# Side-chain swaps in a nanobody designed against a phage tail assembly protein

The starting design is a 123-residue nanobody modelled against a phage tail assembly protein from an unclassified Paenibacillus. All structures and binding outcomes here are computed, and none comes from an experiment. Numbering runs sequentially along each chain, without an antibody scheme.

Target sequence: MEEYKLSKPIEFDGKKIESLSLNLEGLSGTDIMLCEQEFRDRCRPGEIVELIEVNKLFLSILAARAAKVPFDVLGALSAKDFCRITVEVQAFLAP

Starting nanobody: QVQLQESGGGLVQAGDSLRLSCAASGRWELIVIVGWFRQAPGKEREFVAASMALEFYADSVKGRFTISRNNAKNTVYLQMNSLKPEDTAVYYCVASTGTDYFPRSRNYDKFYWGQGTQVTVSS

Here is the predicted structure of the unmutated complex.
């Protein structure tokens, strides 16, 4: 389990968040498929995304699941922290 | 599939405490967030408490209610202290395999819901 310390802490629902604990290794294939379903639910009907595994929205959903935080927390991160976290998730998925 | 079964509801007097339990079965390992909603007669369902990496509470119950869980038993609890007549409602155990923020989410159709347990607080 990897703890990621935010370069810029945020506040969410009155709680200060200074780090996220991403348990990527604990995810199963079913977890990935559920993230894909959540991703599709957030897309417009009929929208085509050819490389979901590098898509920032998909990667952020997977990060939220791995950290057990609301998806909205990912949107509240600084751009730097968001991009660094989603790159870590993308790297986990790569061969 | 996740199935949820609440217990522990009943009739109590204002100022009393009550502890609700929710037993889960099925694919518990896929659940990201668990929580409680309630519905008073003639009103919409409303958020009460949620647990994931953090705990969240509706303002009306902060300081009085505590959510907790026992992962070894796949069980979620709601400890309700200093009960008021306004807390009278059917209490629902709720779980999600998604990352929705329960206080604001309107995706009720995507949640797993228990059957509900009645809590009645007399004055």

In CDR1, Leu30 lies against the target's helical Thr30 and Leu34, and Val32 against target Arg65. In CDR2, Met52 and Ala53 meet the target's Lys68–Pro70 loop, while Leu54 and Phe56 cover parts of the target's Phe12–Ile17 stretch. In CDR3, Thr99 hydrogen-bonds to target Glu38 and the backbone of target Phe71, and Tyr101 rests on target Phe12, Asp13 and Pro70. The binder's Asp100 and Lys110 form salt bridges with target Arg42 and Asp41, respectively.

## Thr97Asp

Thr97Asp, in CDR3, is predicted to leave binding about the same. Aspartate adds a contact with target Leu34 and keeps the hydrogen bond to target Arg65. That bond uses the binder's backbone, which may explain the tolerance. The starting design stays in place.

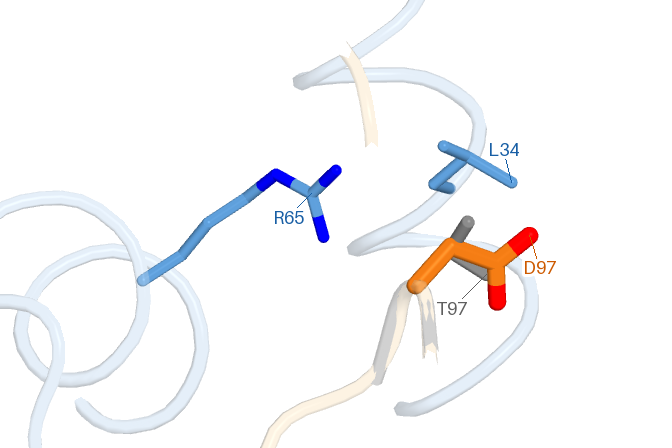
Thr97Asp beside target Leu34 and Arg65, with the old side chain gray, the new one orange and target residues blue. In every panel, a dashed line is a polar contact in that particular model; the text goes by what most predictions agree on, which may be fewer bonds.

## Tyr101Gly

The Tyr101Gly mutant is predicted to bind worse than the starting design. Tyrosine lays its ring against target Phe12, Asp13 and Pro70 and hydrogen-bonds to Asp13. Glycine has no side chain and holds none of these contacts, which probably accounts for the loss. Tyr101 stays.

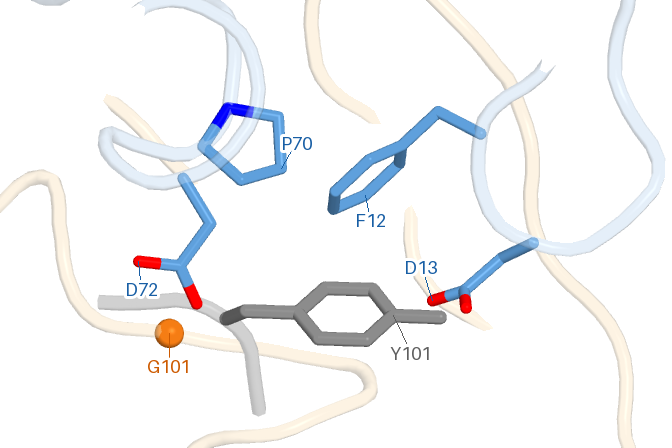
Tyr101Gly with target Phe12, Asp13, Pro70 and Asp72.

## Val32Leu, Thr97Ile, Gly98Ser and Asp100Glu

Together, Val32Leu, Thr97Ile, Gly98Ser and Asp100Glu are expected to help. The longer Leu32 reaches target Lys68 as well as Arg65, Ile97 keeps the backbone bond, and Ser98 settles against target Glu38. Glu100 gives up the salt bridge to target Arg42 but eases a close approach of like charges with Glu38. The binder's Arg104 also gains contacts with target Phe12 and Asp72. No single swap can take the credit, and all four carry forward as the best design so far.

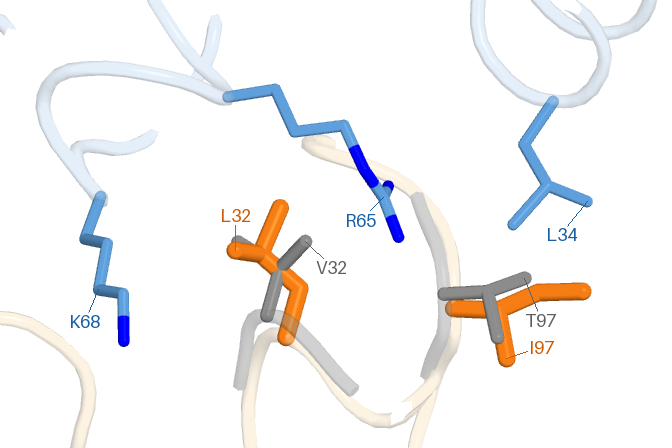
Val32Leu and Thr97Ile with target Leu34, Arg65 and Lys68.

## Leu54Tyr and Pro103Gly

With Leu54Tyr and Pro103Gly, the nanobody is predicted to bind better. Leu54 in CDR2 touches only target Ile17 at this stage, whereas tyrosine spans target Lys15, Ile17 and Val69 and hydrogen-bonds to the backbone of target Ser19. Position 103 makes no lasting contact either way. The ring and hydroxyl offer a plausible explanation, though glycine could contribute by loosening CDR3. Both swaps are kept.

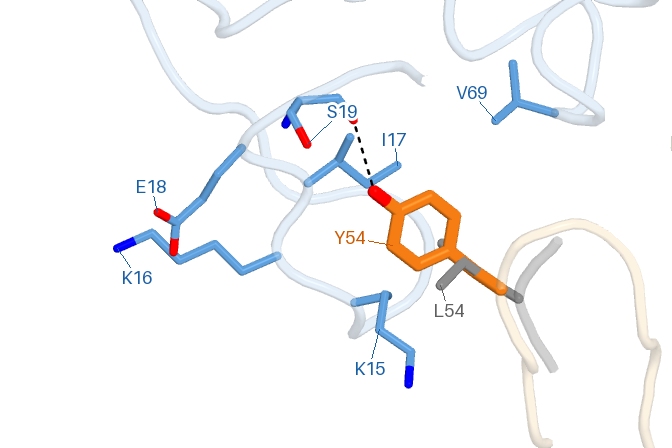
Leu54Tyr beside target Lys15, Ile17, Ser19 and Val69.

## Ile97Asp

Ile97Asp is expected neither to help nor to hurt. Aspartate again touches target Leu34 and preserves the backbone bond to target Arg65, suggesting that side-chain chemistry matters little here. The best design so far retains Ile97.

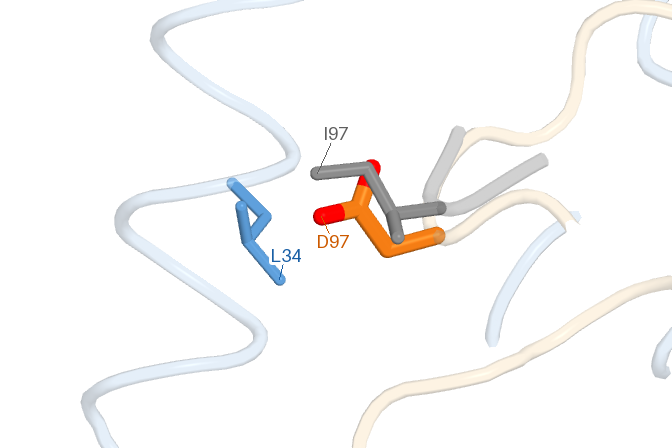
Ile97Asp next to target Leu34.

## Glu100Pro and Arg104Met

Pairing Glu100Pro with Arg104Met is expected to hurt severely. In the best design so far, Arg104 lies against target Phe12 and forms a salt bridge with target Asp13, while methionine only brushes target Asp72. Proline trades faint contacts with target Glu38 and Arg42 for faint ones with target Pro70 and Phe71. The lost charges, a constrained CDR3 backbone or both may be responsible. Neither swap is kept.

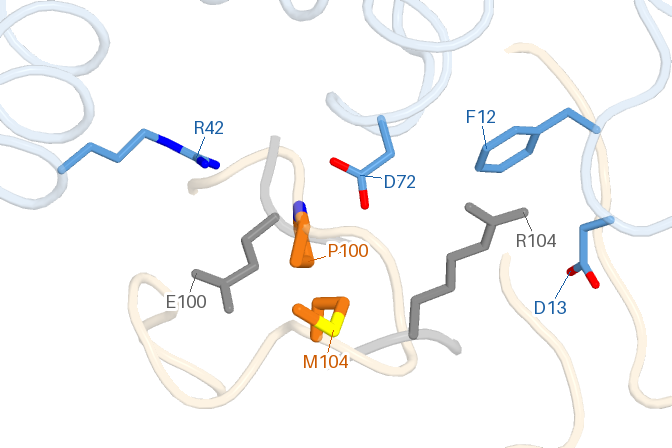
Glu100Pro and Arg104Met with target Phe12, Asp13, Arg42 and Asp72.

## Glu100Gln

Glu100Gln alone is predicted to bind worse than the best design so far. Both side chains merely graze target Glu38 and Arg42. Elsewhere, Ser98 leaves target Glu38 and a few contacts appear, so the contacts give no clear explanation. Since glutamine keeps the shape but removes the charge, a longer-range attraction to target Arg42 may matter. Glu100 stays.

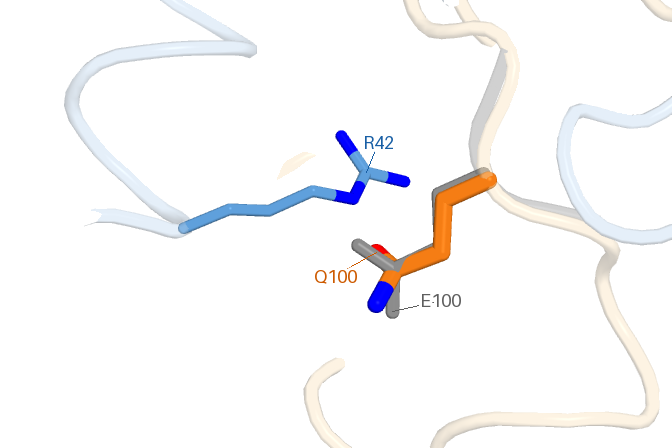
Glu100Gln near target Arg42.

## Leu32Glu and Glu55Tyr

The mutant carrying Leu32Glu and Glu55Tyr is predicted to bind far worse. Glu32 forms salt bridges with target Arg65 and Lys68, but also comes close to the like-charged target Asp31, and Thr99 loses its packing against target Glu38. Position 55 only skims target Lys15 before and after. Repulsion and the cost of stripping water from a carboxylate may outweigh the new bridges, although Tyr55 could share the blame. Both are dropped.

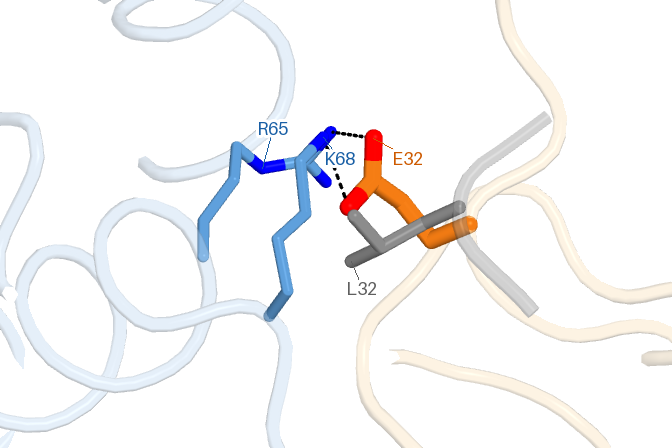
Leu32Glu with target Arg65 and Lys68.

## Met52Glu

Met52Glu, in CDR2, is expected to hurt. Methionine lies along target Lys68, Val69 and Pro70. Glutamate keeps the last two but loses the lysine, forming no salt bridge with it. This loop seems to offer a mainly nonpolar surface, better suited to methionine, which is retained.

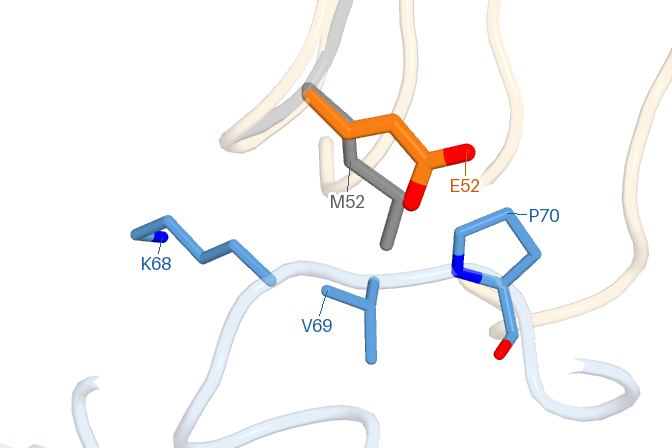
Met52Glu against target Lys68, Val69 and Pro70.

## Ser98Tyr and Tyr101Val

Predicted binding is far worse with Ser98Tyr and Tyr101Val. The mutant cannot be placed reliably on the target, so its contacts are unknown. A bulky ring may not fit where Ser98 meets target Glu38, and valine lacks the ring and hydroxyl that Tyr101 presents to target Phe12 and Asp13. Neither swap goes forward.

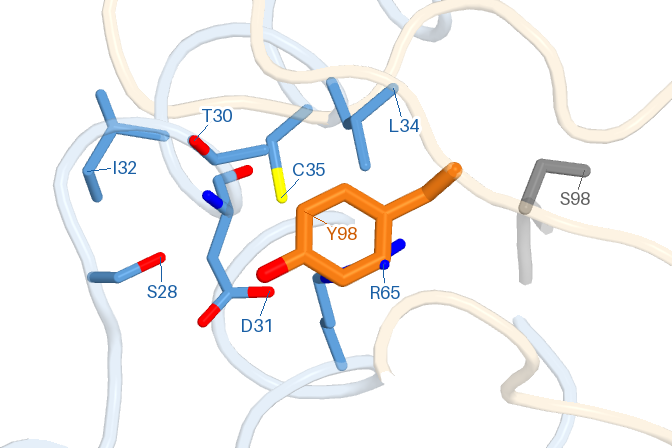
Ser98Tyr laid onto the earlier design's pose, near target Asp31, Leu34, Cys35 and Arg65.

## Leu30Asp, Glu55Asp, Phe56Tyr and Glu100Phe

As a set, Leu30Asp, Glu55Asp, Phe56Tyr and Glu100Phe are expected to hurt. Asp30 loses leucine's light contacts with target Thr30, Leu34 and Arg65, and Asp55 remains marginal. Tyr56 adds target Asp13 to its neighbours, while Phe100 lies against target Glu38, Asp41 and Arg42. The added contacts bring no net benefit, perhaps because a nonpolar ring replaces a useful charge among charged residues. The whole set is dropped.

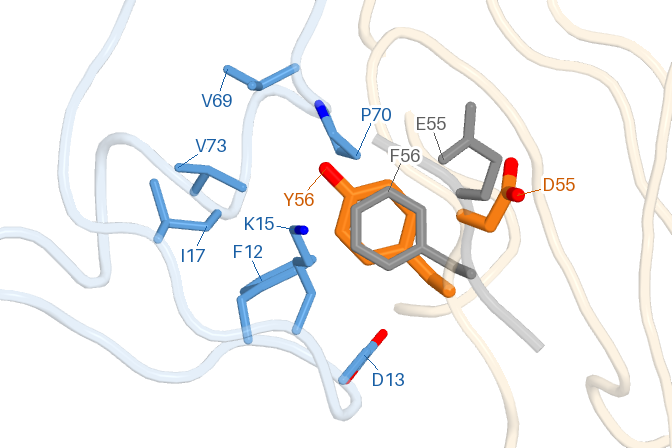
Phe56Tyr and Glu55Asp with target Phe12, Asp13, Lys15 and Pro70.

## Phe56Tyr, Thr99Ile, Tyr101Leu and Arg104Ser

Combining Phe56Tyr, Thr99Ile, Tyr101Leu and Arg104Ser gives a mutant predicted to bind far worse. Its position on the target is uncertain. Isoleucine lacks the hydroxyl with which Thr99 bonds to target Glu38, and the swaps at 101 and 104 remove both polar partners of target Asp13. These losses plausibly add up, but cannot be separated. The best design so far is unchanged.

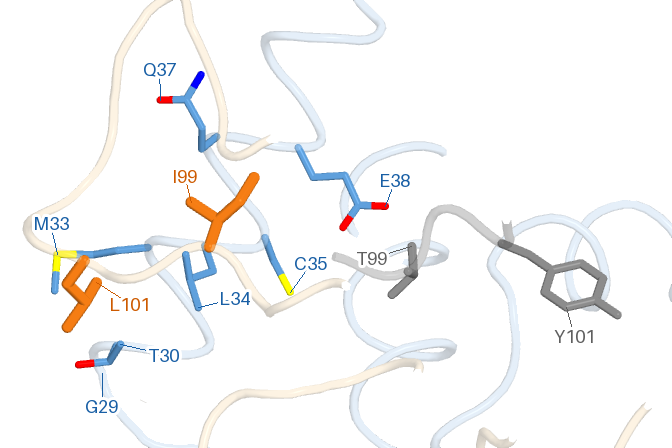
Thr99Ile and Tyr101Leu laid onto the earlier design's pose, with target Leu34, Gln37 and Glu38.

## Ile33Gln

Ile33Gln, in CDR1, is expected to help. Neither side chain has a lasting contact with the target. Leu32, Tyr101 and Lys110 regain contacts with target Lys68, Asp13 and Asp41, respectively, and Ser98 leaves target Glu38. The same shifts accompany the unfavorable Glu100Gln, so they do not explain the gain, which may arise within the nanobody. This mutant becomes the best design so far.

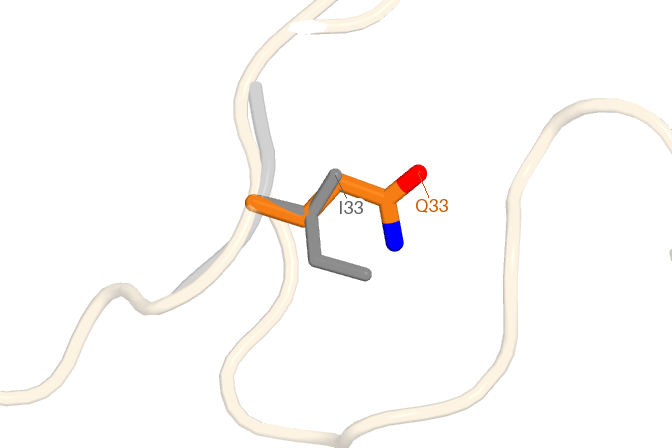
Ile33Gln, with no target residue close enough to be drawn.

## Leu32Ala and Tyr101Trp

The Leu32Ala and Tyr101Trp mutant is predicted to bind worse. Alanine loses target Lys68 and hardly reaches target Arg65. Tryptophan still covers target Phe12, Asp13 and Pro70 but lacks the hydrogen bond to Asp13, and Thr99 lets go of target Glu38. Either the smaller residue at 32 or the larger ring at 101 could disturb the fit. Both are dropped.

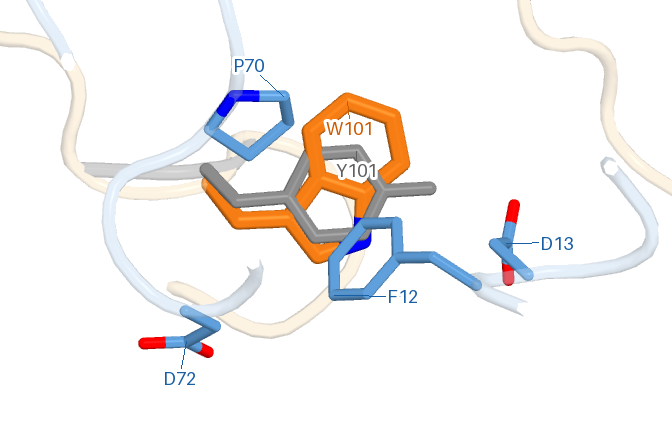
Tyr101Trp with target Phe12, Asp13, Pro70 and Asp72.

## Leu30Gln and Tyr101Asn

Leu30Gln together with Tyr101Asn is expected to hurt. Gln30 keeps the backbone bond to target Arg65 and adds contacts with target Thr30 and Leu34. Asn101 still hydrogen-bonds to target Asp13 and touches target Pro70, but no longer reaches target Phe12. This suggests that the hydrogen bond alone cannot replace tyrosine, though Gln30 is not tested separately. Neither is kept.

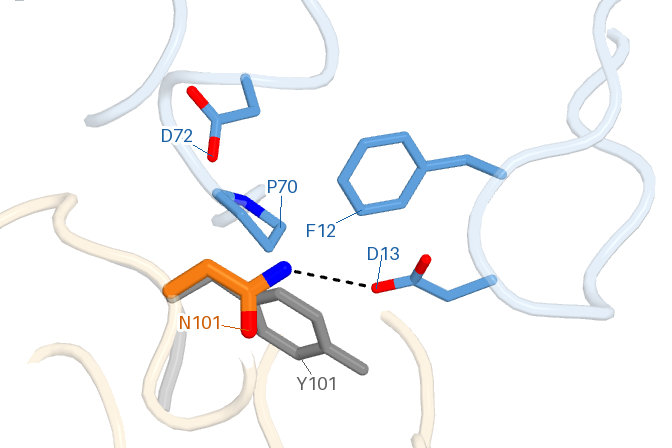
Tyr101Asn with target Phe12, Asp13, Pro70 and Asp72.

## Leu32Tyr, Tyr54Trp, Phe56Asp and Tyr101Gln

With Leu32Tyr, Tyr54Trp, Phe56Asp and Tyr101Gln, predicted binding is far worse. Tyr32 adds hydrogen bonds to the target backbone at Ala64 and Val69, and Trp54 covers more surface but loses the bond to target Ser19. Asp56 abandons target Phe12, Lys15 and Pro70 and puts a negative charge beside target Asp13. Gln101 also leaves Phe12, while Met52 and Ala53 stop packing against target Lys68. Losing two rings and adding repulsion probably outweighs the gains. None is retained.

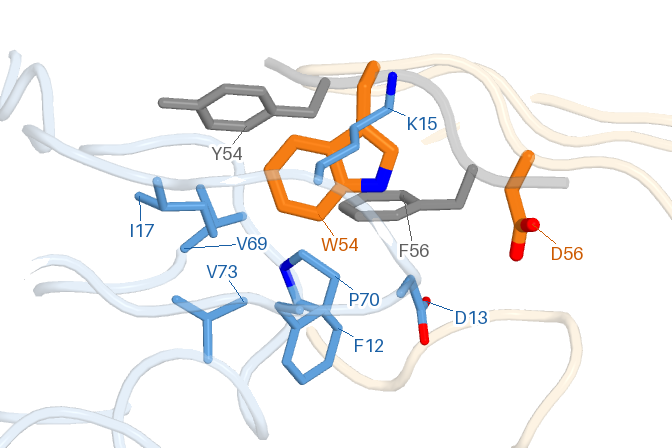
Tyr54Trp and Phe56Asp with target Phe12, Asp13, Lys15, Ile17 and Pro70.

## The resulting design and what the target favors

The best design overall carries Val32Leu, Ile33Gln, Leu54Tyr, Thr97Ile, Gly98Ser, Asp100Glu and Pro103Gly. It is predicted to bind far better than the starting design, with a confidently modelled interface.

Final nanobody: QVQLQESGGGLVQAGDSLRLSCAASGRWELILQVGWFRQAPGKEREFVAASMAYEFYADSVKGRFTISRNNAKNTVYLQMNSLKPEDTAVYYCVASISTEYFGRSRNYDKFYWGQGTQVTVSS

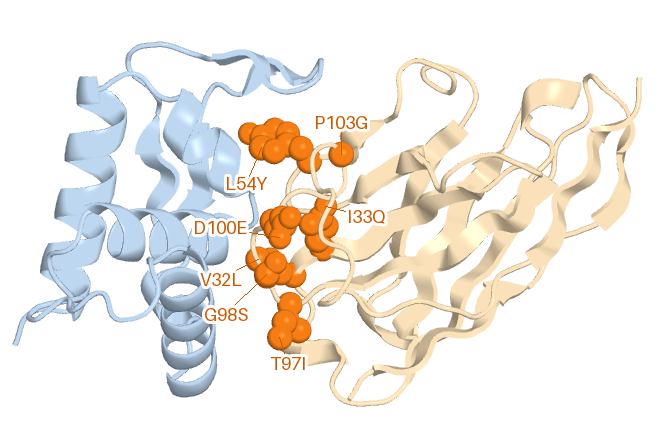
The final complex, with the target pale blue, the binder pale orange and side chains that differ from the start as orange spheres.

The predictions favor aromatic cover for the target's Phe12 and Pro70, supplied by the binder's Phe56 and Tyr101, with Tyr101 also hydrogen-bonding to target Asp13. They favor nonpolar Met52 along the target's Lys68–Pro70 loop and negatively charged Glu100 near target Arg42, each supported by a single swap. Gln33 is preferred to isoleucine despite making no contact, while position 97 accepts threonine, isoleucine or aspartate.

Evidence from combined swaps is less certain. It favors medium-sized, nonpolar Leu32 against target Arg65 and Lys68, Tyr54 reaching the backbone of target Ser19, a small residue at 98, the hydroxyl of Thr99 at target Glu38, and positively charged Arg104 beside target Asp13.

The predictions argue against acidic side chains at binder positions 32, 52 and 56, against proline at 100, and against replacing Tyr101. Extra contacts alone are a poor guide, since several mutants gain them and are still expected to bind worse.